A nanobody against Cas2, one mutation at a time

The binder covers a mostly helical surface of the CRISPR-associated endoribonuclease Cas2 from Actinomycetes, where leucines, alanines and a tyrosine lie beside an acidic aspartate. It is a nanobody, and it reaches this surface with its CDR2 and CDR3 loops. All structures and binding effects here are inferred by computation, not observed.

Target sequence: MWAIVMFDLPVQTKEQRREATAYRHLLKDLGFQMVQLSVYARYSVTSATSLRLASTLSAYLPKGGEVRILRVTDRQWSQGFRFCNGDPSDIEQAPAPLLLF

Starting nanobody: QVQLVESGGSLVQPGGSLRLSCAASGRTFSLKVVGWFRQAPGKEREFVAAILLKTGITNYADSAKGRFTLSRDNTKNTVYLQMNSLKPDDTAVYYCAAALEYLDPVIEGNYNYWGQGTQVTVSS

Co-folded model of the target and the binder:
């Protein structure tokens, strides 16, 4: 199961930019990787963490920001397409089973 | 492993200010979140505010917004709760709590360590 987080954070002031940077660090500390600007993904072996993830990301959302959280199955993720400069590119892979441990 | 000690609670007049401290000792490098809760006589313990130690991200309960400010000093392993414009309704025992994981800060069960509490009394 992949979790996809997409956000739109205000960045007009120095404090807003600092808060946006802090939110990105929180996502990385939660095990997310950036797949595109403002789009992060994390693989999870189980779906049991989805409500806790949503509560955590909501609780720390900067004022004026918006966040969306989607979940996709391994099949849906693997069937996705990625293009760079119009060319096909490899999609991000689930971690090896040993690393999920 | 981790001990939390609150300090700074006292008697103040309405409109006054207090600064509470939560000092952590032991294996503090694993802590990720510090939260403040309070319990008034005859009421359930309620969330006040929380701060992420690494980034400084804060969350405030509605009753604390605009009046209370969290800050941290990671060199002293201490979190401060600055309380301004105090009201009689703020009278409570204030508890510091710490978590090893990033989590919803309003849920008491998400915290691994708790302090003993410090009394704040606001009376005319």
């Amino acid at each position: 199961m992949w979790a996809i987080v997409m956000f739109d954070l205000p960045v007009q002031t120095k404090e807003q930019r600092r808060e946006a940077t802090a939110y990105r660090h929180l996502l990385k500390d939660l095990g997310f990787q950036m797949v595109q600007l403002s789009v992060y993904a994390r693989y999870s072996v189980t779906s049991a963490t989805s409500l806790r993830l949503a509560s955590t990301l909501s609780a720390y959302l900067p004022k004026g920001g918006e966040v969306r959280i989607l979940r996709v199955t391994d099949r849906q993720w693997s069937q996705g397409f990625r293009f760079c400069n119009g060319d096909p590119s490899d999609i991000e892979q689930a971690p090896a089973p040993l690393l999920l441990f | 492993q981790v001990q939390l000690v609150e300090s700074g609670g006292s008697l103040v007049q309405p409109g006054g200010s207090l600064r509470l401290s939560c000092a952590a000792s032991g294996r503090t490098f694993s802590l990720k979140v510090v939260g403040w809760f309070r319990q008034a006589p005859g009421k359930e313990r309620e969330f006040v505010a929380a701060i992420l130690l690494k980034t400084g991200i804060t969350n405030y309960a509605d009753s604390a917004k605009g009046r209370f400010t969290l800050s941290r000093d990671n060199t002293k392993n201490t979190v401060y709760l600055q309380m301004n414009s105090l009201k009689p309704d703020d009278t409570a025992v204030y508890y510091c709590a710490a978590a090893l994981e990033y989590l919803d800060p309003v849920i008491e069960g998400n915290y691994n360590y708790w302090g003993q509490g410090t009394q704040v009394t606001v009376s005319s």

Residues are numbered sequentially along each chain, without an antibody numbering scheme. Every mutation is in the binder, and each variant is made from and compared with the working design, the best one so far.

If P105A were made in CDR3, would predicted binding suffer?

Result: Yes, it would. The binder's proline packs against target A59 and Y60, whereas the alanine variant has no reliably modelled pose. Proline offers a nonpolar ring and restrains the backbone, and either loss could matter. P105 stays.

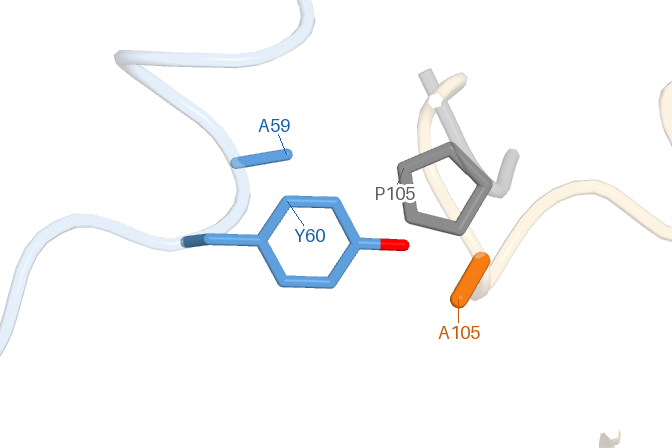
P105A beside target A59 and Y60, with the old side chain in gray, the new one in orange and target residues in blue. Throughout, dashed lines are the polar contacts of just the one model drawn; the description keeps to bonds found in a majority of the models.

Does predicted binding survive Y102R, in CDR3, intact?

Result: No, it weakens. The binder's tyrosine lies against target L26, D29 and L30 and hydrogen-bonds to D29. Arginine might pair with that aspartate, but the variant cannot be placed with confidence. The two leucines probably suit an aromatic ring better than a charged group, and Y102 is kept.

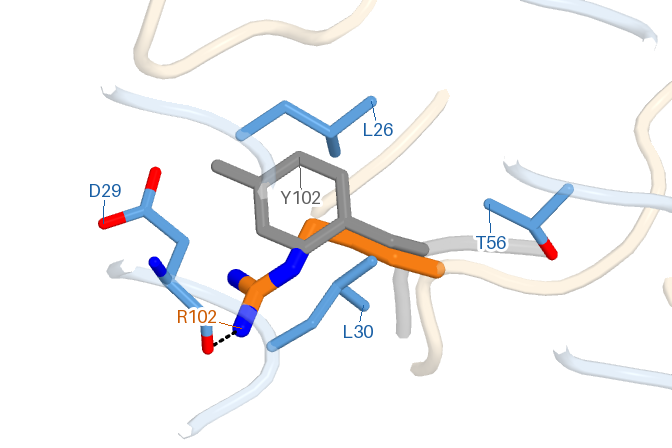
Y102R with target L26, D29, L30 and T56.

What does D104V, in CDR3, do to predicted affinity?

Result: It leaves it about unchanged. The binder's aspartate touches target S55 and makes a backbone hydrogen bond with T56. Valine keeps the first contact and loses the second, so neither that bond nor the negative charge appears essential. The mutation is not carried forward.

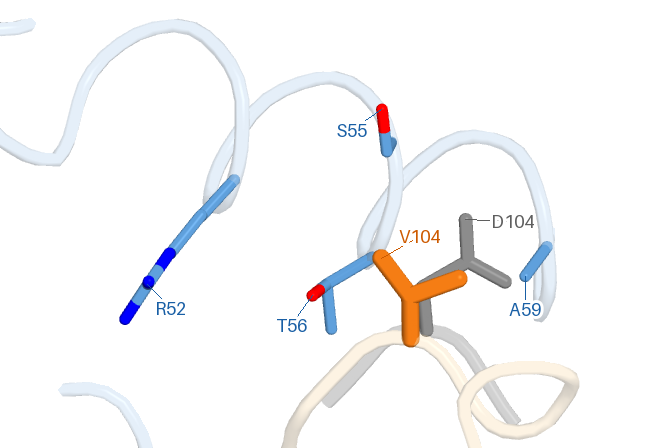
D104V with target R52, S55, T56 and A59.

Is the L52I variant, altered in CDR2, expected to bind worse?

Result: No, about equally. Leucine and isoleucine both rest on target L26 and Y60. They share size and hydrophobicity, and the site seems to tolerate the shifted branch. The working design retains L52.

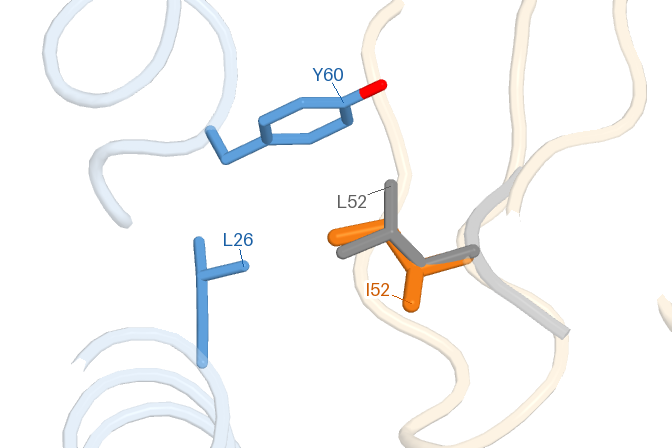
L52I with target L26 and Y60.

How would you characterise the impact of T58A, in CDR2, on the modelled bound state?

Result: The bound state is destabilised. The binder's T58 has no consistent contact with the target, yet the alanine variant yields no dependable pose. Contacts do not explain this, though the threonine may help shape its loop. It stays.

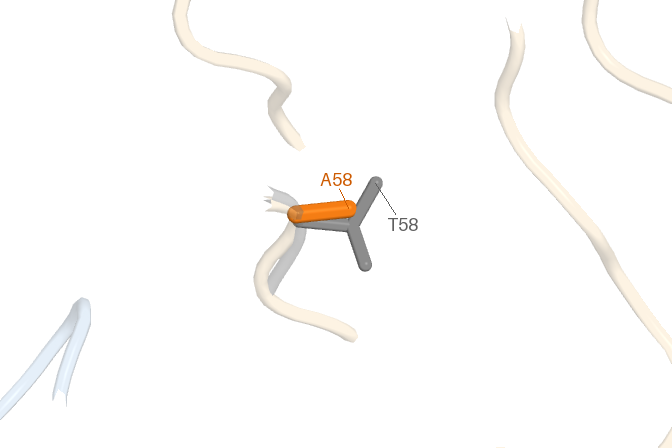
T58A, with no target residue close enough to be drawn.

If D104H were made, would predicted binding suffer?

Result: No, it would improve. Histidine gives up the aspartate's backbone hydrogen bond with target T56, but keeps the contact with S55 and extends to A59. Since valine also removed the charge without a gain, the ring's added reach is the likelier explanation. D104H enters the working design.

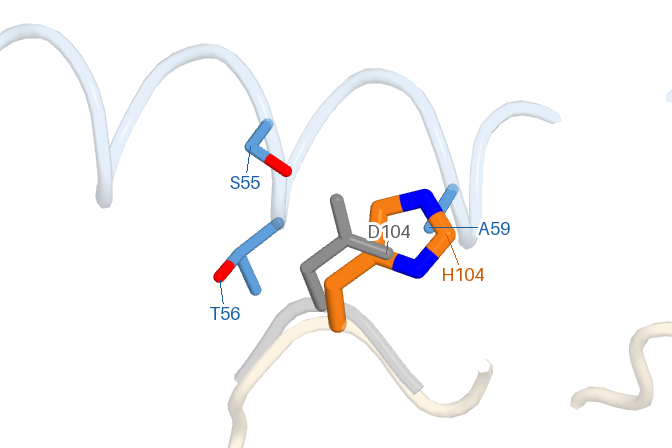
D104H with target S55, T56 and A59.

Does predicted binding survive L52K intact?

Result: No, it weakens greatly. The leucine sits against target L26 and Y60, and with lysine the binder's placement becomes uncertain. Burying a charge against those side chains would be costly, which fits the tolerance of nonpolar isoleucine. L52 remains.

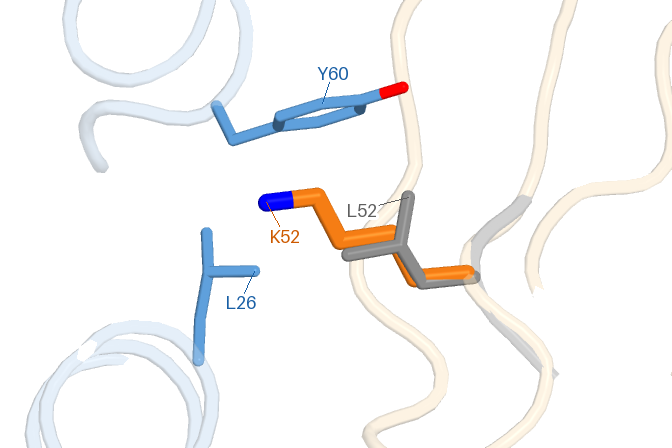
L52K, laid onto the earlier design's pose, with target L26 and Y60.

What does T55V, in CDR2, do to predicted affinity?

Result: It lowers it sharply. The binder's threonine touches target A22, while the valine variant gives no trustworthy complex. Valine has nearly the same shape but cannot hydrogen-bond, so polarity may matter here, although the contact with A22 does not show why. The mutation is dropped.

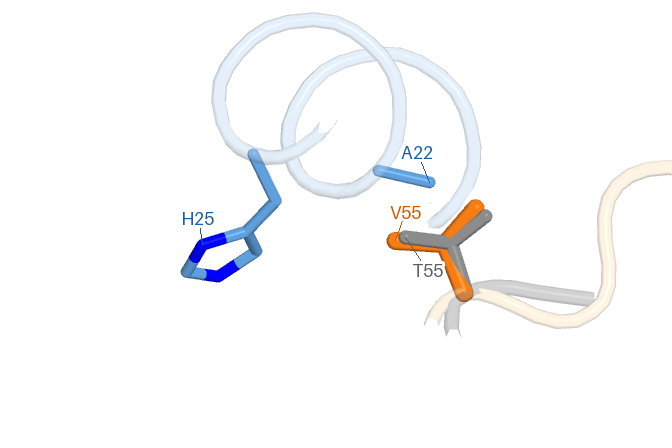
T55V, laid onto the earlier design's pose, with target A22 and H25.

Is the N59D variant, altered in CDR2, expected to bind worse?

Result: Yes, far worse. The binder's asparagine hydrogen-bonds to the backbone of target A59, and no convincing pose emerges with aspartate. An amide can donate a hydrogen bond to a backbone carbonyl and a carboxylate cannot, which may account for the loss. N59 is retained.

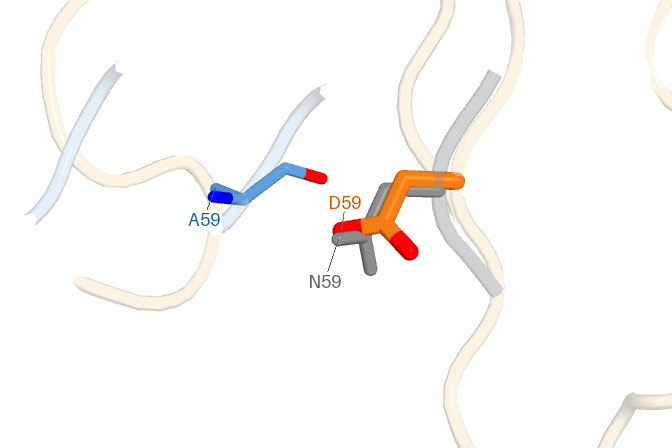
N59D, laid onto the earlier design's pose, with target A59.

How would you characterise the impact of T55H on the modelled bound state?

Result: The bound state is strongly stabilised. Where threonine touched target A22, histidine lies against H25, L26 and D29 and hydrogen-bonds to D29. Elsewhere, binder Y102 loses its packing on target D29, and binder L103 its backbone hydrogen bond with target Y60. A ring that both packs and hydrogen-bonds apparently more than compensates, and its polarity is consistent with valine's poor showing. T55H is carried forward.

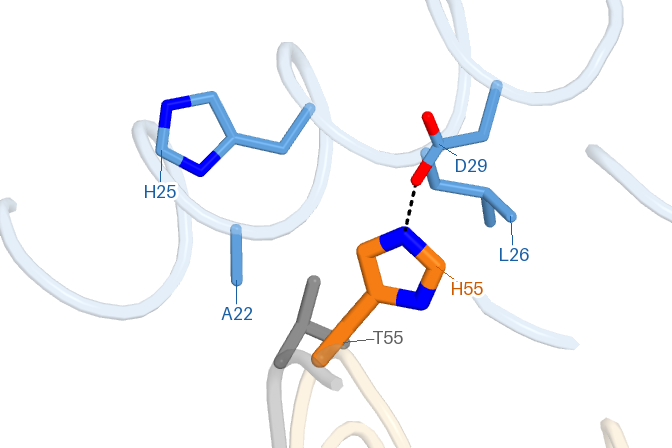
T55H with target A22, H25, L26 and D29.

If Y102R were made in the working design that now carries H104 and H55, would predicted binding suffer?

Result: Yes, severely. Here the tyrosine packs against target L26 and L30 and has a backbone hydrogen bond with T56. Arginine keeps that bond but leaves both leucines, and the return of binder L103's backbone bond with target Y60 does not rescue it. This again points to the ring's packing, and Y102 stays.

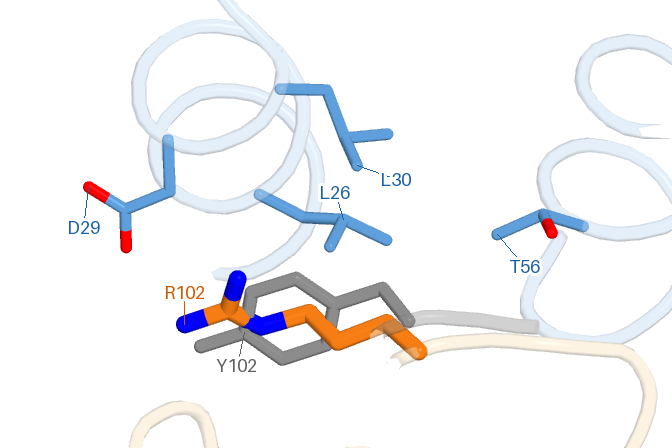
Y102R in this later working design, with target L26, D29, L30 and T56.

Does predicted binding survive L52N intact?

Result: No, it weakens drastically. Asparagine only grazes target L26 and Y60, where leucine fitted closely. Binder P105 also loses contact with target A59, while binder L103 regains its backbone bond with target Y60. Even an uncharged polar group seems a poor match for this hydrophobic spot. The variant is set aside.

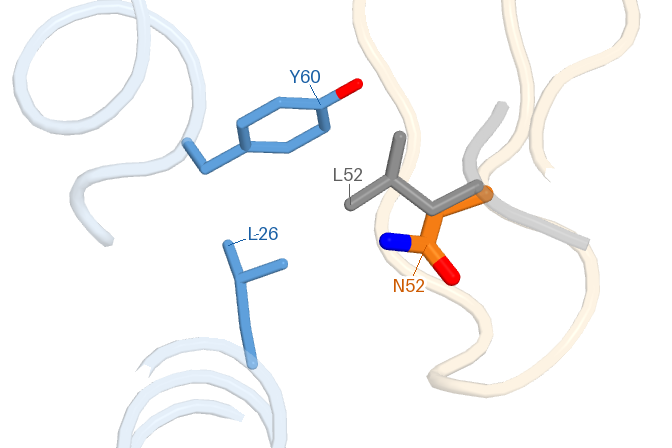
L52N with target L26 and Y60.

What does Y102S do to predicted affinity?

Result: It lowers it sharply. Serine preserves the backbone hydrogen bond with target T56 but is too short to reach L26 and L30. Small serine and long arginine lose the same packing, suggesting that tyrosine's broad face is what counts. Y102 is kept.

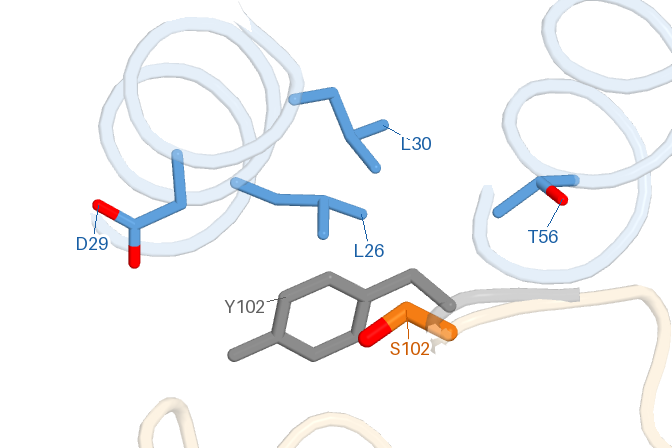
Y102S with target L26, D29, L30 and T56.

Is the I57L variant, altered in CDR2, expected to bind worse?

Result: No, better. Isoleucine contacts target A22, L26 and Y60, and leucine keeps these while adding E19 and Y23. Moving the branch farther from the backbone seems to spread the same nonpolar bulk over more of the helix. I57L joins the working design.

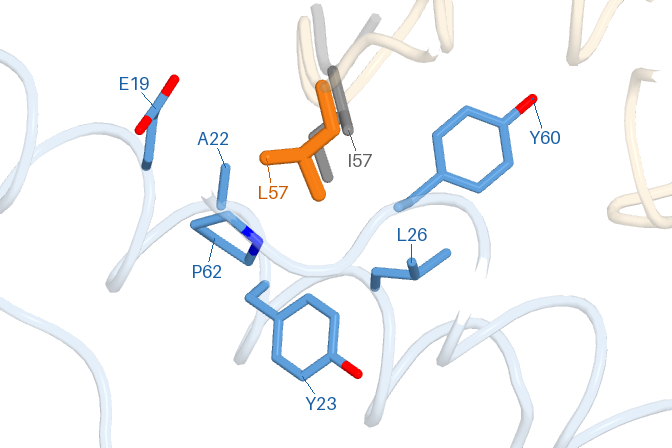
I57L with target E19, A22, Y23, L26, Y60 and P62.

How would you characterise the impact of L52P on the modelled bound state?

Result: The bound state is strongly destabilised. Proline still meets target Y60 but loses leucine's contact with L26. Being nonpolar is apparently insufficient without the reach of leucine or isoleucine, and proline may also strain the backbone. L52 remains.

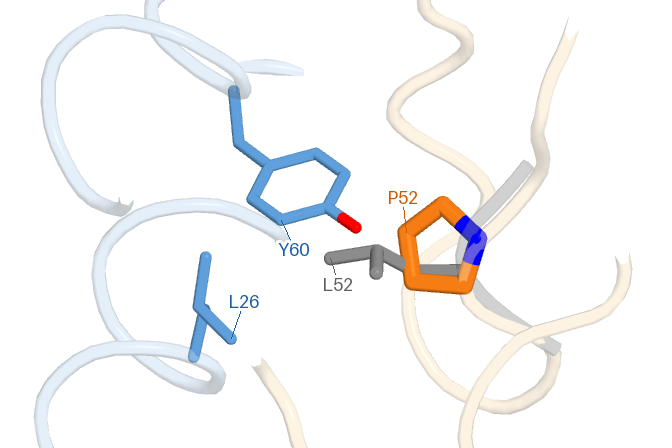
L52P with target L26 and Y60.

If A50S were made in CDR2, would predicted binding suffer?

Result: No, it would hold about steady. The binder's alanine just brushes target Y60, and serine forms a hydrogen bond with it. The new bond may only repay the cost of taking a hydroxyl out of water. The working design keeps A50.

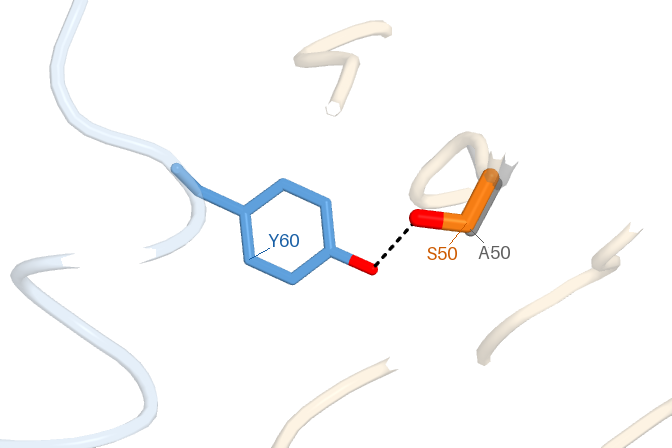
A50S with target Y60.

Does predicted binding survive P105S intact?

Result: No, it weakens. Serine trades proline's packing on target A59 and Y60 for a hydrogen bond with Y60. Binder N59 now merely touches target A59 instead of bonding to its backbone, binder Y102 leaves target L26, and binder H104 leaves target A59. Together with the alanine result, this suggests that proline holds neighbouring contacts in place. P105 stays.

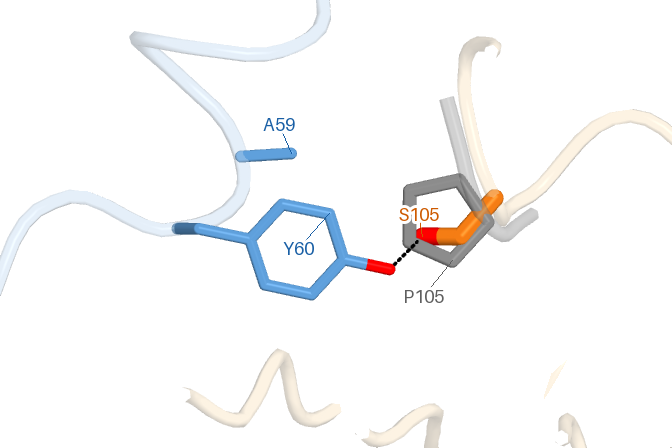
P105S with target A59 and Y60.

What does A50F do to predicted affinity?

Result: It lowers it greatly. Phenylalanine presses against target A59 and Y60, where alanine hardly reached Y60, and target Y60 also gains packing from binder Y102 and a backbone bond with binder L103. However, binder H55 loses its packing on target D29, and binder L57 loses target L26 and Y60. Since small serine is tolerated, the bulky ring probably crowds out better contacts. It is not adopted.

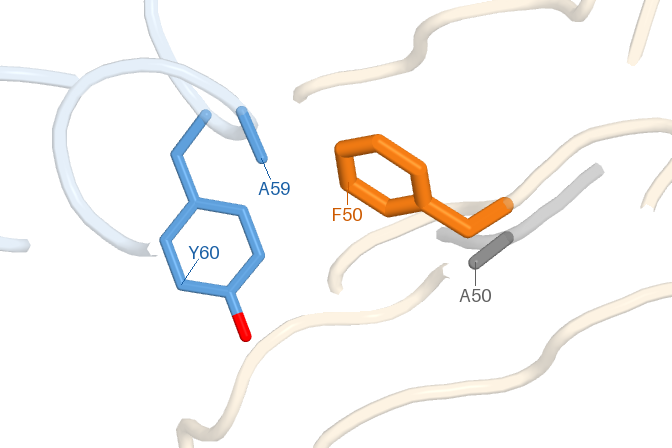
A50F with target A59 and Y60.

The best design overall carries T55H, I57L and D104H. It is predicted to bind far better than the starting nanobody, with a confidently modelled interface.

Final nanobody: QVQLVESGGSLVQPGGSLRLSCAASGRTFSLKVVGWFRQAPGKEREFVAAILLKHGLTNYADSAKGRFTLSRDNTKNTVYLQMNSLKPDDTAVYYCAAALEYLHPVIEGNYNYWGQGTQVTVSS

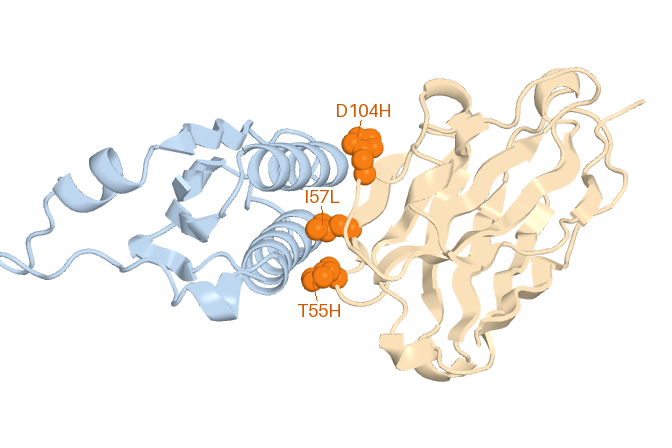
The final complex, with the target in pale blue, the binder in pale orange and the side chains that differ from the start as orange spheres.

For this target, the predictions favor close nonpolar packing around its L26, L30 and Y60. On the binder, that means leucine or isoleucine at 52, leucine at 57, tyrosine at 102 and proline at 105. They also favor histidine at 55, which hydrogen-bonds to target D29, histidine at 104, which covers target S55 and A59, and asparagine at 59, which bonds to the target's backbone. Binder K54 forms a salt bridge with target D29 and binder L103 touches target R52, but neither was varied.

The predictions argue against polar or charged residues or proline at binder position 52, valine at 55, aspartate at 59, and giving up the rings at 102 and 105. Position 50 is best kept small, and T58 is worth keeping despite its lack of steady contact. A new hydrogen bond or extra contact is no guarantee of better predicted binding, especially when it displaces existing packing.